# Nanobody mutations against a bacterial UrcA family protein

The target was a bacterial UrcA family protein.

Target sequence: MGRLAALMLVAAAIGTSPAQSSESWKRVVPFEQASAGAVDAAQAVIDAAGSEECLRGKLSNAIVRLSNSCDARGLTSTACVLASDIAGQDSQLSMGEMLSTSQALLRMLSDDTAAR

Starting nanobody, numbered sequentially along the chain: EVQLLESGGGEVQPGGSLRLSCAASGFTVGSYLMSWYRQAPGKQREWVSIIPPGYPPIYAESVKGRFTISRDNAKNTLYLQMSSLRAEDTAVYYCARASKRGGGGGGGHKRYWGQGTLVTVKP

Modelled complex:
């Protein structure tokens, strides 16, 4: 198991372009980071700050990350439950669904921050 | 055992109204995120409205202002009041309950589903 074998394992774990782009949004991050990412994605949807497809990807990834971070900490806040529900859907969000979900998440996550 | 039984579907003219009911058993409706979904022929199931515990309902943009989700905790029943119905609202409507702890139950983030009730808005 020389340096080359270790480098190959690291390269596979890094999953540079295709693996990283397809898997990186699934990793569990700290809740505060996932929450901030969800706020950013939701605000971008509300501001129409990007193409619909870009906004869909950004919001969907943020919701999955939030759901996973909630599960990792055992959190049951309404934002966590909503994120888990949306992440479990079979289909992509339409633009209308993205807007409604973004408005709800911003309100819920703002309430969580204020309660802290 | 968790059970959800939808009723109230039927045929209606454009501009008409219907109220769907979802009788729940095995849990308390007020303690869970509850939702309505619909599936038109040949299309993916999409959410229609969500009522989270402790927060106002949210709606898909296509139904906002026309549909109202509510619940009656005494009857353990979820409702969807539908008005100003359009042909594109034709679908099977499903009541759903989310996992309470962010999907913390085994088997991932599965929802519990009812059997569906058909709403047909004649063109």
């Amino acid at each position: 198991m020389g340096r080359l074998a270790a480098l190959m394992l690291v390269a596979a774990a890094i999953g540079t372009s295709p693996a990283q782009s397809s898997e990186s949004w699934k990793r569990v991050v700290p809740f505060e980071q996932a929450s901030a990412g969800a706020v950013d994605a939701a605000q971008a949807v509300i501001d129409a700050a990007g193409s619909e497809e870009c906004l869909r990807g950004k919001l969907s990834n943020a919701i999955v990350r939030l759901s996973n971070s909630c599960d990792a900490r055992g959190l049951t806040s309404t934002a966590c439950v909503l994120a888990s529900d949306i992440a479990g859907q079979d289909s992509q969000l339409s633009m209308g669904e993205m807007l409604s979900t973004s408005q709800a998440l911003l309100r819920m996550l703002s309430d969580d921050t204020a309660a802290r | 055992e968790v059970q959800l039984l939808e009723s109230g579907g039927g045929e209606v003219q454009p501009g008409g109204s219907l109220r769907l009911s979802c009788a729940a058993s095995g849990f308390t409706v007020g303690s869970y995120l509850m939702s309505w979904y619909r599936q038109a022929p040949g299309k993916q199931r999409e959410w229609v409205s969500i009522i989270p515990p402790g927060y106002p309902p949210i709606y898909a943009e296509s139904v906002k202002g026309r549909f109202t989700i509510s619940r009656d905790n005494a009857k353990n029943t979820l409702y969807l009041q539908m008005s100003s119905l359009r042909a594109e609202d034709t679908a099977v409507y499903y009541c759903a309950r989310a996992s309470k702890r962010g999907g913390g139950g085994g088997g991932g983030h599965k929802r519990y589903w009812g059997q569906g009730t058909l709403v047909t808005v004649k063109p």

All structures and binding effects described here were predicted by computation, and none was measured in the laboratory.

## Variant 1: L33F

The CDR1 mutation L33F was predicted to be strongly deleterious. In the starting nanobody, Leu33 lay against the target's Val81 and Leu82. With phenylalanine there, no reliable binding arrangement emerged, so poor accommodation of the larger ring in this sequence is only an inference. Leucine was kept.

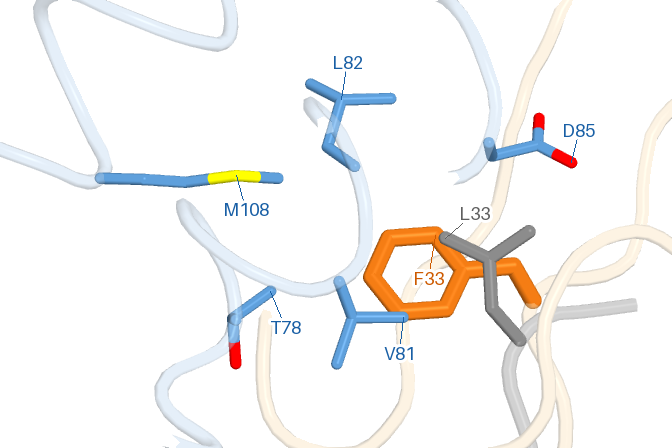
L33F beside target Thr78, Val81, Leu82, Asp85 and Met108, with the old side chain in gray, the new one in orange and target residues in blue. The close-ups each come from a single predicted structure, whose polar contacts are dashed; only those that persist from model to model count as bonds in the text.

## Variant 2: K100P

Predicted binding was improved by K100P in CDR3. Lysine and proline both only grazed the target's Thr76 and Val81, so the contacts do not explain the gain. Proline may have restrained the loop, or removing a charge near a nonpolar surface may have helped. This variant became the parent sequence.

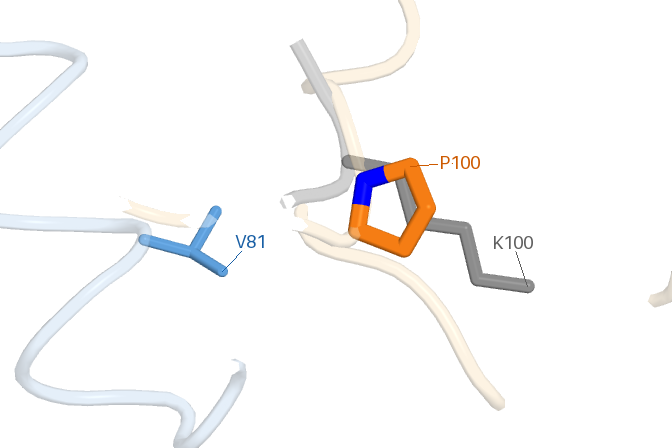
K100P next to target Val81.

## Variant 3: P100G

P100G, at the same CDR3 position, was expected to reduce affinity sharply. Gly100 formed a backbone hydrogen bond to target Thr76, which proline had only brushed. Added loop flexibility and the loss of a nonpolar side chain plausibly outweighed that bond. The parent sequence retained Pro100.

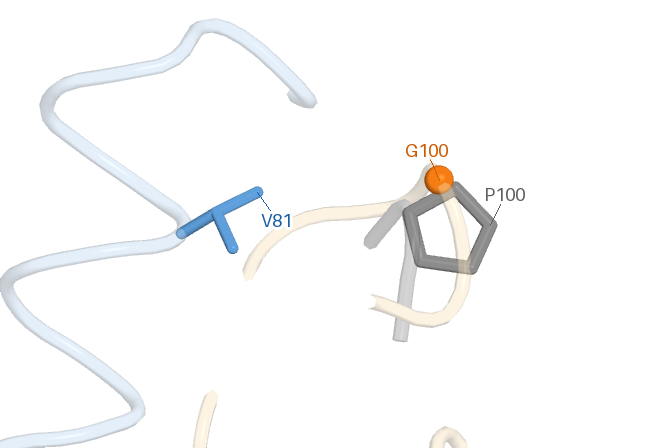
P100G next to target Val81.

## Variant 4: L33M and Y55H

Combining L33M in CDR1 with Y55H in CDR2 greatly reduced predicted binding. In the parent sequence, Leu33 contacted target Val81 and Leu82, while Tyr55 rested against target Thr78, Arg107, Met108 and Asp111 and hydrogen-bonded to that aspartate. The variant could not be placed on the target with confidence. Histidine's shorter reach may have disrupted the tyrosine's interactions, but its effect could not be separated from that of the flexible methionine. Neither mutation was kept.

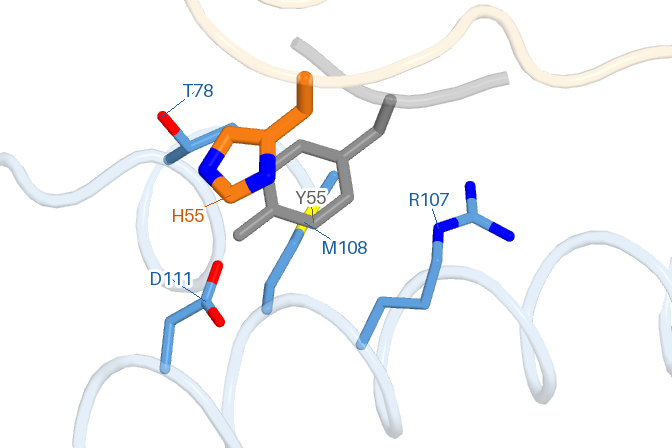
Y55H among target Thr78, Arg107, Met108 and Asp111.

## Variant 5: A98F and G103S

The CDR3 pair A98F and G103S was predicted to be beneficial. Ala98 had scarcely reached target Val81 and Asp85, whereas Phe98 packed against both and against Ser84. Gly103 had made marginal contact with target Ser67, Asp71 and Ser84, and Ser103 had no consistent partner. Elsewhere, the nanobody's Leu33 gained packing against target Asp85, its Pro100 settled onto Val81, and its His109 gained a hydrogen bond to Asp71.

The contacts suggest that the ring filled empty space along the target helix, although neither mutation was tested alone. Both entered the parent sequence.

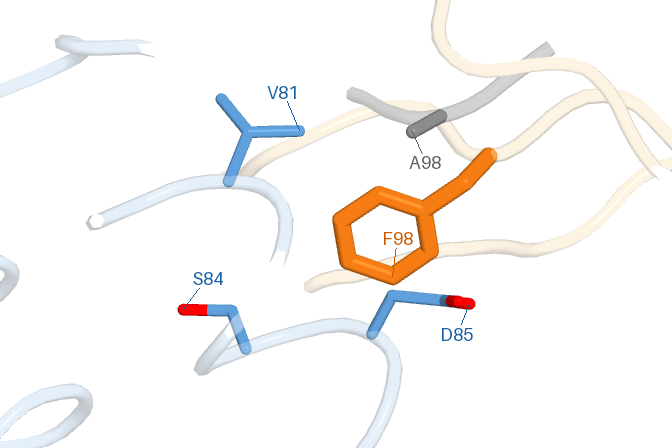
A98F beside target Val81, Ser84 and Asp85.

## Variant 6: Y55L and P100I

Y55L in CDR2 together with P100I in CDR3 was predicted to be highly deleterious. The modelled complex was too uncertain to assign new contacts. Leucine lacked both the ring that Tyr55 laid against the target and the hydroxyl available to target Asp111. Isoleucine replaced a proline that had rested on target Val81, so this variant alone could not apportion the loss. The pair was dropped.

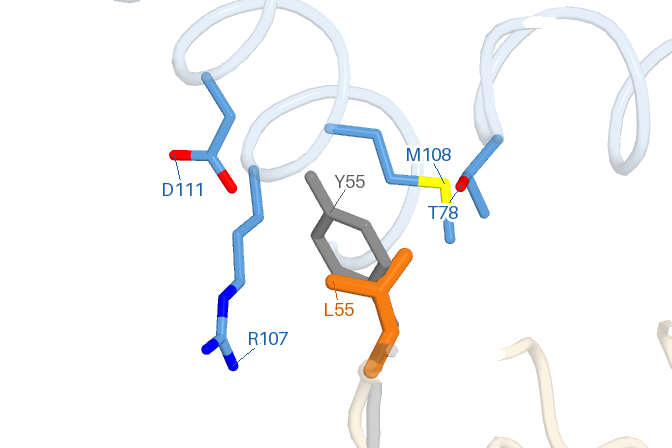
Y55L laid onto the parent sequence's pose, with target Thr78, Arg107, Met108 and Asp111.

## Variant 7: H109N and R111T

Predicted binding was greatly reduced by H109N and R111T in CDR3. His109 had hydrogen-bonded to target Asp71 and Ser84, and Arg111 had held target Asp85 through a salt bridge and a hydrogen bond to its backbone. No dependable pose was found for the variant. A short, neutral threonine cannot form that salt bridge, which offers a likely explanation, though asparagine may also have missed histidine's partners. Both original residues stayed.

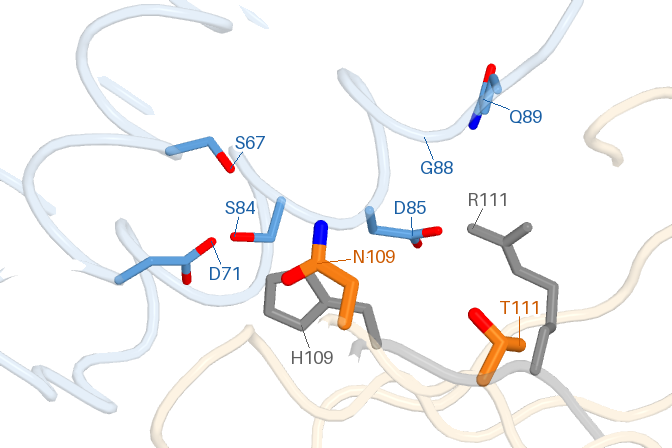
H109N and R111T with target Ser67, Asp71, Ser84, Asp85 and Gln89.

## Variant 8: L33F

L33F, now made in a parent sequence carrying Phe98, Pro100 and Ser103, was predicted to be neutral. Like leucine, Phe33 packed against target Val81 and Leu82, but it exchanged contact with Asp85 for contact with Thr78. The contrast with variant 1 suggests that the altered CDR3 anchored the nanobody well enough to tolerate the ring. Leu33 remained in place.

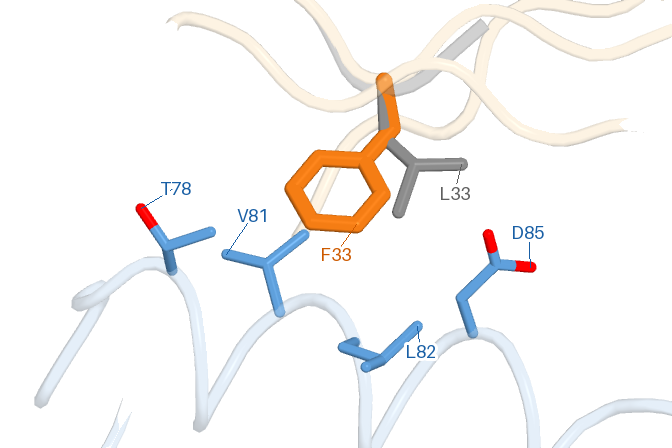
L33F beside target Thr78, Val81, Leu82 and Asp85.

## Variant 9: L33K and I50P

L33K in CDR1 with I50P in CDR2 was expected to reduce affinity severely. Leu33 had packed against target Val81, Leu82 and Asp85, while Ile50 only skimmed Leu82, Asp85 and Gln89. The variant's position on the target was uncertain. Lysine may have buried a charge against nonpolar side chains, and proline may have distorted the nanobody strand leading into the CDR2 loop. Neither was carried forward.

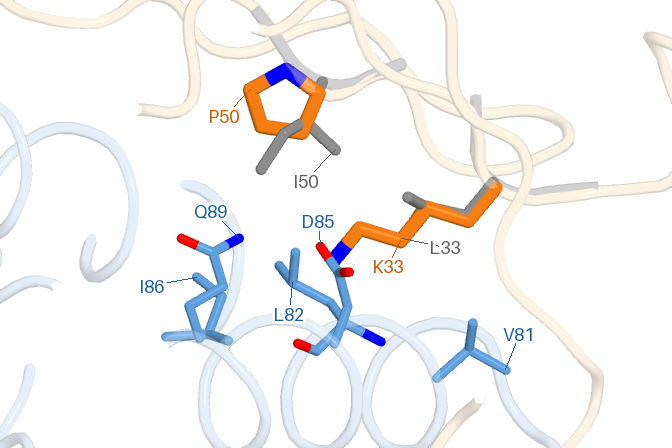
L33K and I50P laid onto the parent sequence's pose, with target Val81, Leu82, Asp85, Ile86 and Gln89.

## Variant 10: L33V and R111Y

A large reduction in predicted binding followed L33V in CDR1 and R111Y in CDR3. No trustworthy complex emerged. Valine has less reach than leucine toward target Val81 and Leu82, and tyrosine cannot supply the positive charge that Arg111 offered target Asp85. Either change could have contributed, and both were discarded.

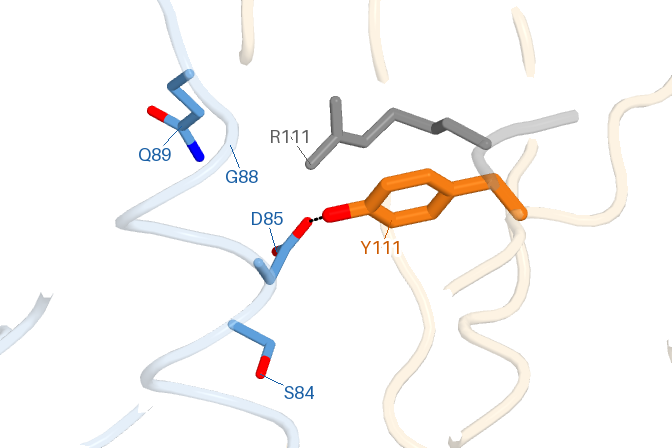
R111Y near target Ser84, Asp85, Gly88 and Gln89.

## Variant 11: P100I and R101D

The adjacent CDR3 mutations P100I and R101D were expected to enhance affinity. Pro100 had packed only against target Val81, while Ile100 also covered Thr76 and Cys80. Position 101 stayed peripheral, with arginine grazing target Asp71 and aspartate grazing Thr76. The nanobody's Pro53 gained packing against target Thr78, and its Arg111 lost the hydrogen bond to the Asp85 backbone but kept the salt bridge.

Broader nonpolar contact is a plausible source of the gain, though a contribution from Asp101 cannot be excluded. The result also points toward Y55L as the likelier liability in variant 6. Both mutations joined the parent sequence.

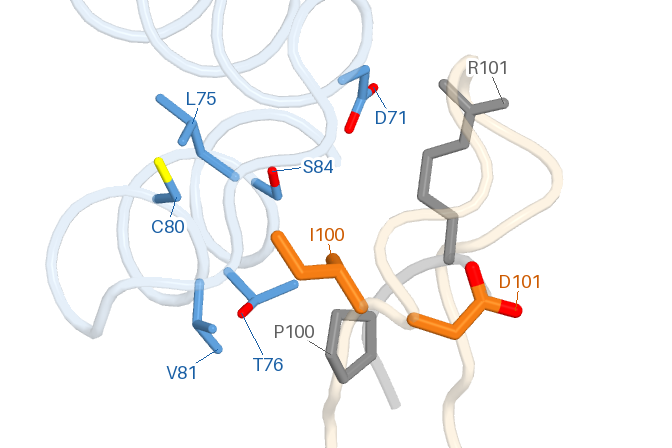
P100I and R101D with target Asp71, Leu75, Thr76, Cys80, Val81 and Ser84.

## Variant 12: I100M

Predicted binding was essentially unchanged by I100M in CDR3. Methionine preserved the contacts with target Cys80 and Val81 and traded Thr76 for Ser84. This patch appeared to accept either a branched or an unbranched hydrophobic side chain of similar size. Ile100 was retained.

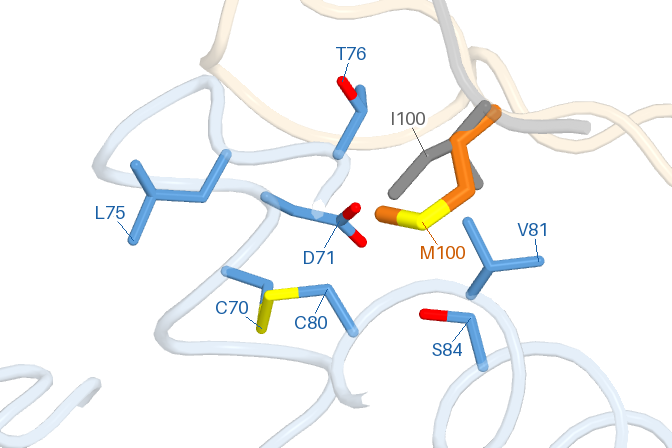
I100M among target residues including Thr76, Cys80, Val81 and Ser84.

## Variant 13: L33I and R111E

L33I in CDR1 paired with R111E in CDR3 was predicted to be strongly deleterious. The variant had no well-defined placement. Glutamate reversed the charge that had paired with target Asp85, probably turning attraction into repulsion. Isoleucine's different branching might also have disturbed packing against target Val81 and Leu82. The parent sequence stayed as it was.

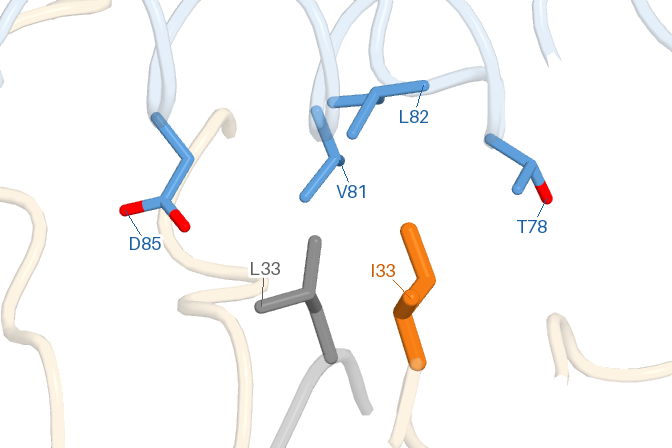
L33I beside target Thr78, Val81, Leu82 and Asp85.

## Variant 14: Y55F

On its own, Y55F in CDR2 greatly reduced predicted binding. Phenylalanine preserved the ring that had contacted target Thr78, Arg107 and Met108, yet a reliable pose was no longer obtained. Because only the hydroxyl was removed, this was the clearest evidence that the hydrogen bond to target Asp111 mattered to the predicted interface. Tyr55 was kept.

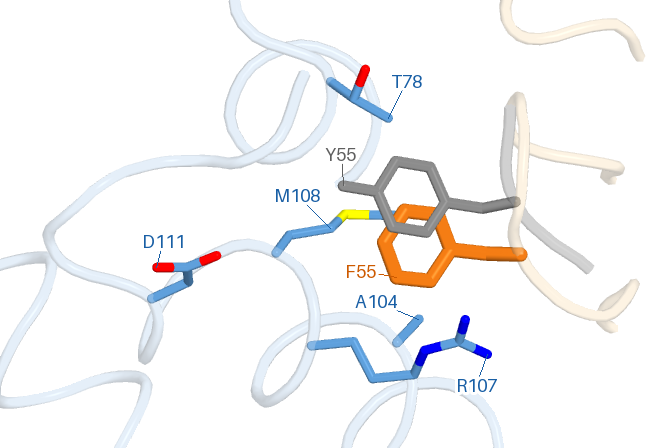
Y55F among target Thr78, Ala104, Arg107, Met108 and Asp111.

## Variant 15: Y55M and Y59L

The CDR2 mutations Y55M and Y59L were expected to reduce affinity by a wide margin. New contacts could not be assigned with confidence. Tyr59 had made only glancing contact with target Glu97, whereas replacing Tyr55 removed both a well-packed ring and the partner of target Asp111. Position 55 was therefore the likelier cause, although Y59L was not isolated. Neither mutation was adopted.

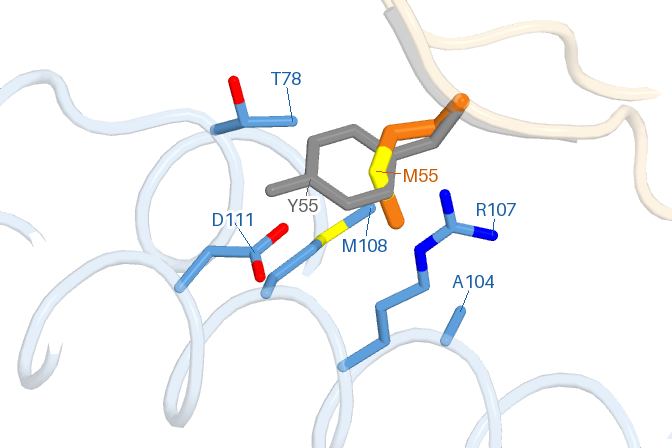
Y55M laid onto the parent sequence's pose, with target Thr78, Ala104, Arg107, Met108 and Asp111.

## Variant 16: F98L and H109R

F98L with H109R, both in CDR3, was predicted to be deleterious. Leu98 contacted the same target residues as phenylalanine: Val81, Ser84 and Asp85. Arg109 kept histidine's packing against target Asp71 and Ser84, replaced the hydrogen bond to Asp71 with a salt bridge, and added hydrogen bonds to Ser67 and Asn68. The nanobody also gained hydrogen bonds from Tyr37 to target Asp85 and from the Gly107 backbone to target Asp71, while its Ile50 packed against Leu82.

These added contacts do not explain the decline. Leucine may have filled the space less fully, or ordering a long arginine may have been costly. Both mutations were left out.

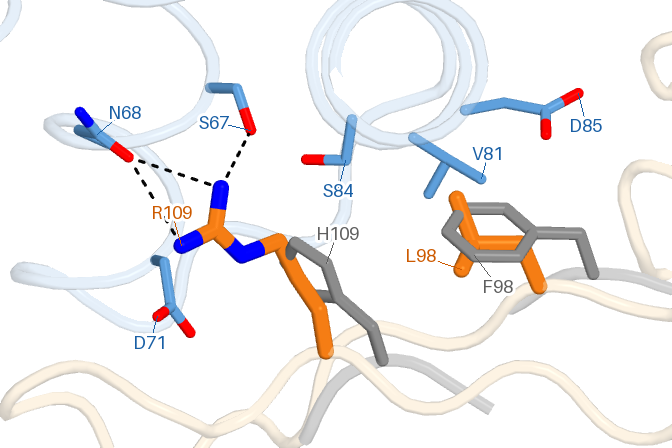
F98L and H109R with target Ser67, Asn68, Asp71, Val81, Ser84 and Asp85.

## Final design: A98F, K100I, R101D and G103S

Variant 11 was the best design overall, with predicted binding greatly improved over the starting nanobody and a confidently modelled interface. All four of its mutations lay in CDR3.

Final sequence: EVQLLESGGGEVQPGGSLRLSCAASGFTVGSYLMSWYRQAPGKQREWVSIIPPGYPPIYAESVKGRFTISRDNAKNTLYLQMSSLRAEDTAVYYCARFSIDGSGGGGGHKRYWGQGTLVTVKP

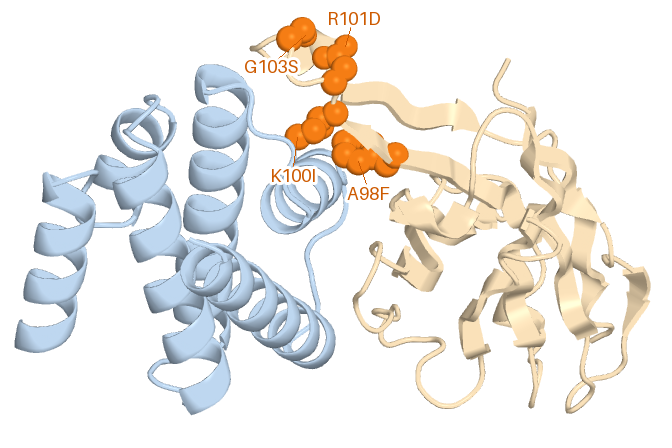
The final complex, with the target in pale blue, the nanobody in pale orange and the side chains that differ from the start as orange spheres.

## What the predictions favored

The predictions favored hydrophobic coverage of the target helix around Val81 and Leu82. On the nanobody, this meant leucine at position 33, phenylalanine at 98, and isoleucine or methionine at 100. Phenylalanine at 33 was tolerated only after CDR3 had changed. Asp101 and Ser103 made little or no contact, and their individual value remained unknown. Nanobody Tyr37, Trp47, Pro52, Pro53, Ile58, Glu61 and Lys64 also contacted the target but were never varied.

Around that core, the predictions favored partners for three target aspartates: nanobody Tyr55 for Asp111, Arg111 for Asp85 and His109 for Asp71. The evidence was most direct for the tyrosine hydroxyl, since positions 109 and 111 changed only in paired mutations.

The predictions argued against replacing Tyr55, placing glycine at 100, or removing the positive charge at 111, and against combining lysine at 33 with proline at 50. Additional hydrogen bonds did not by themselves signal better predicted binding. The favored design extended its nonpolar packing while keeping all three aspartates paired.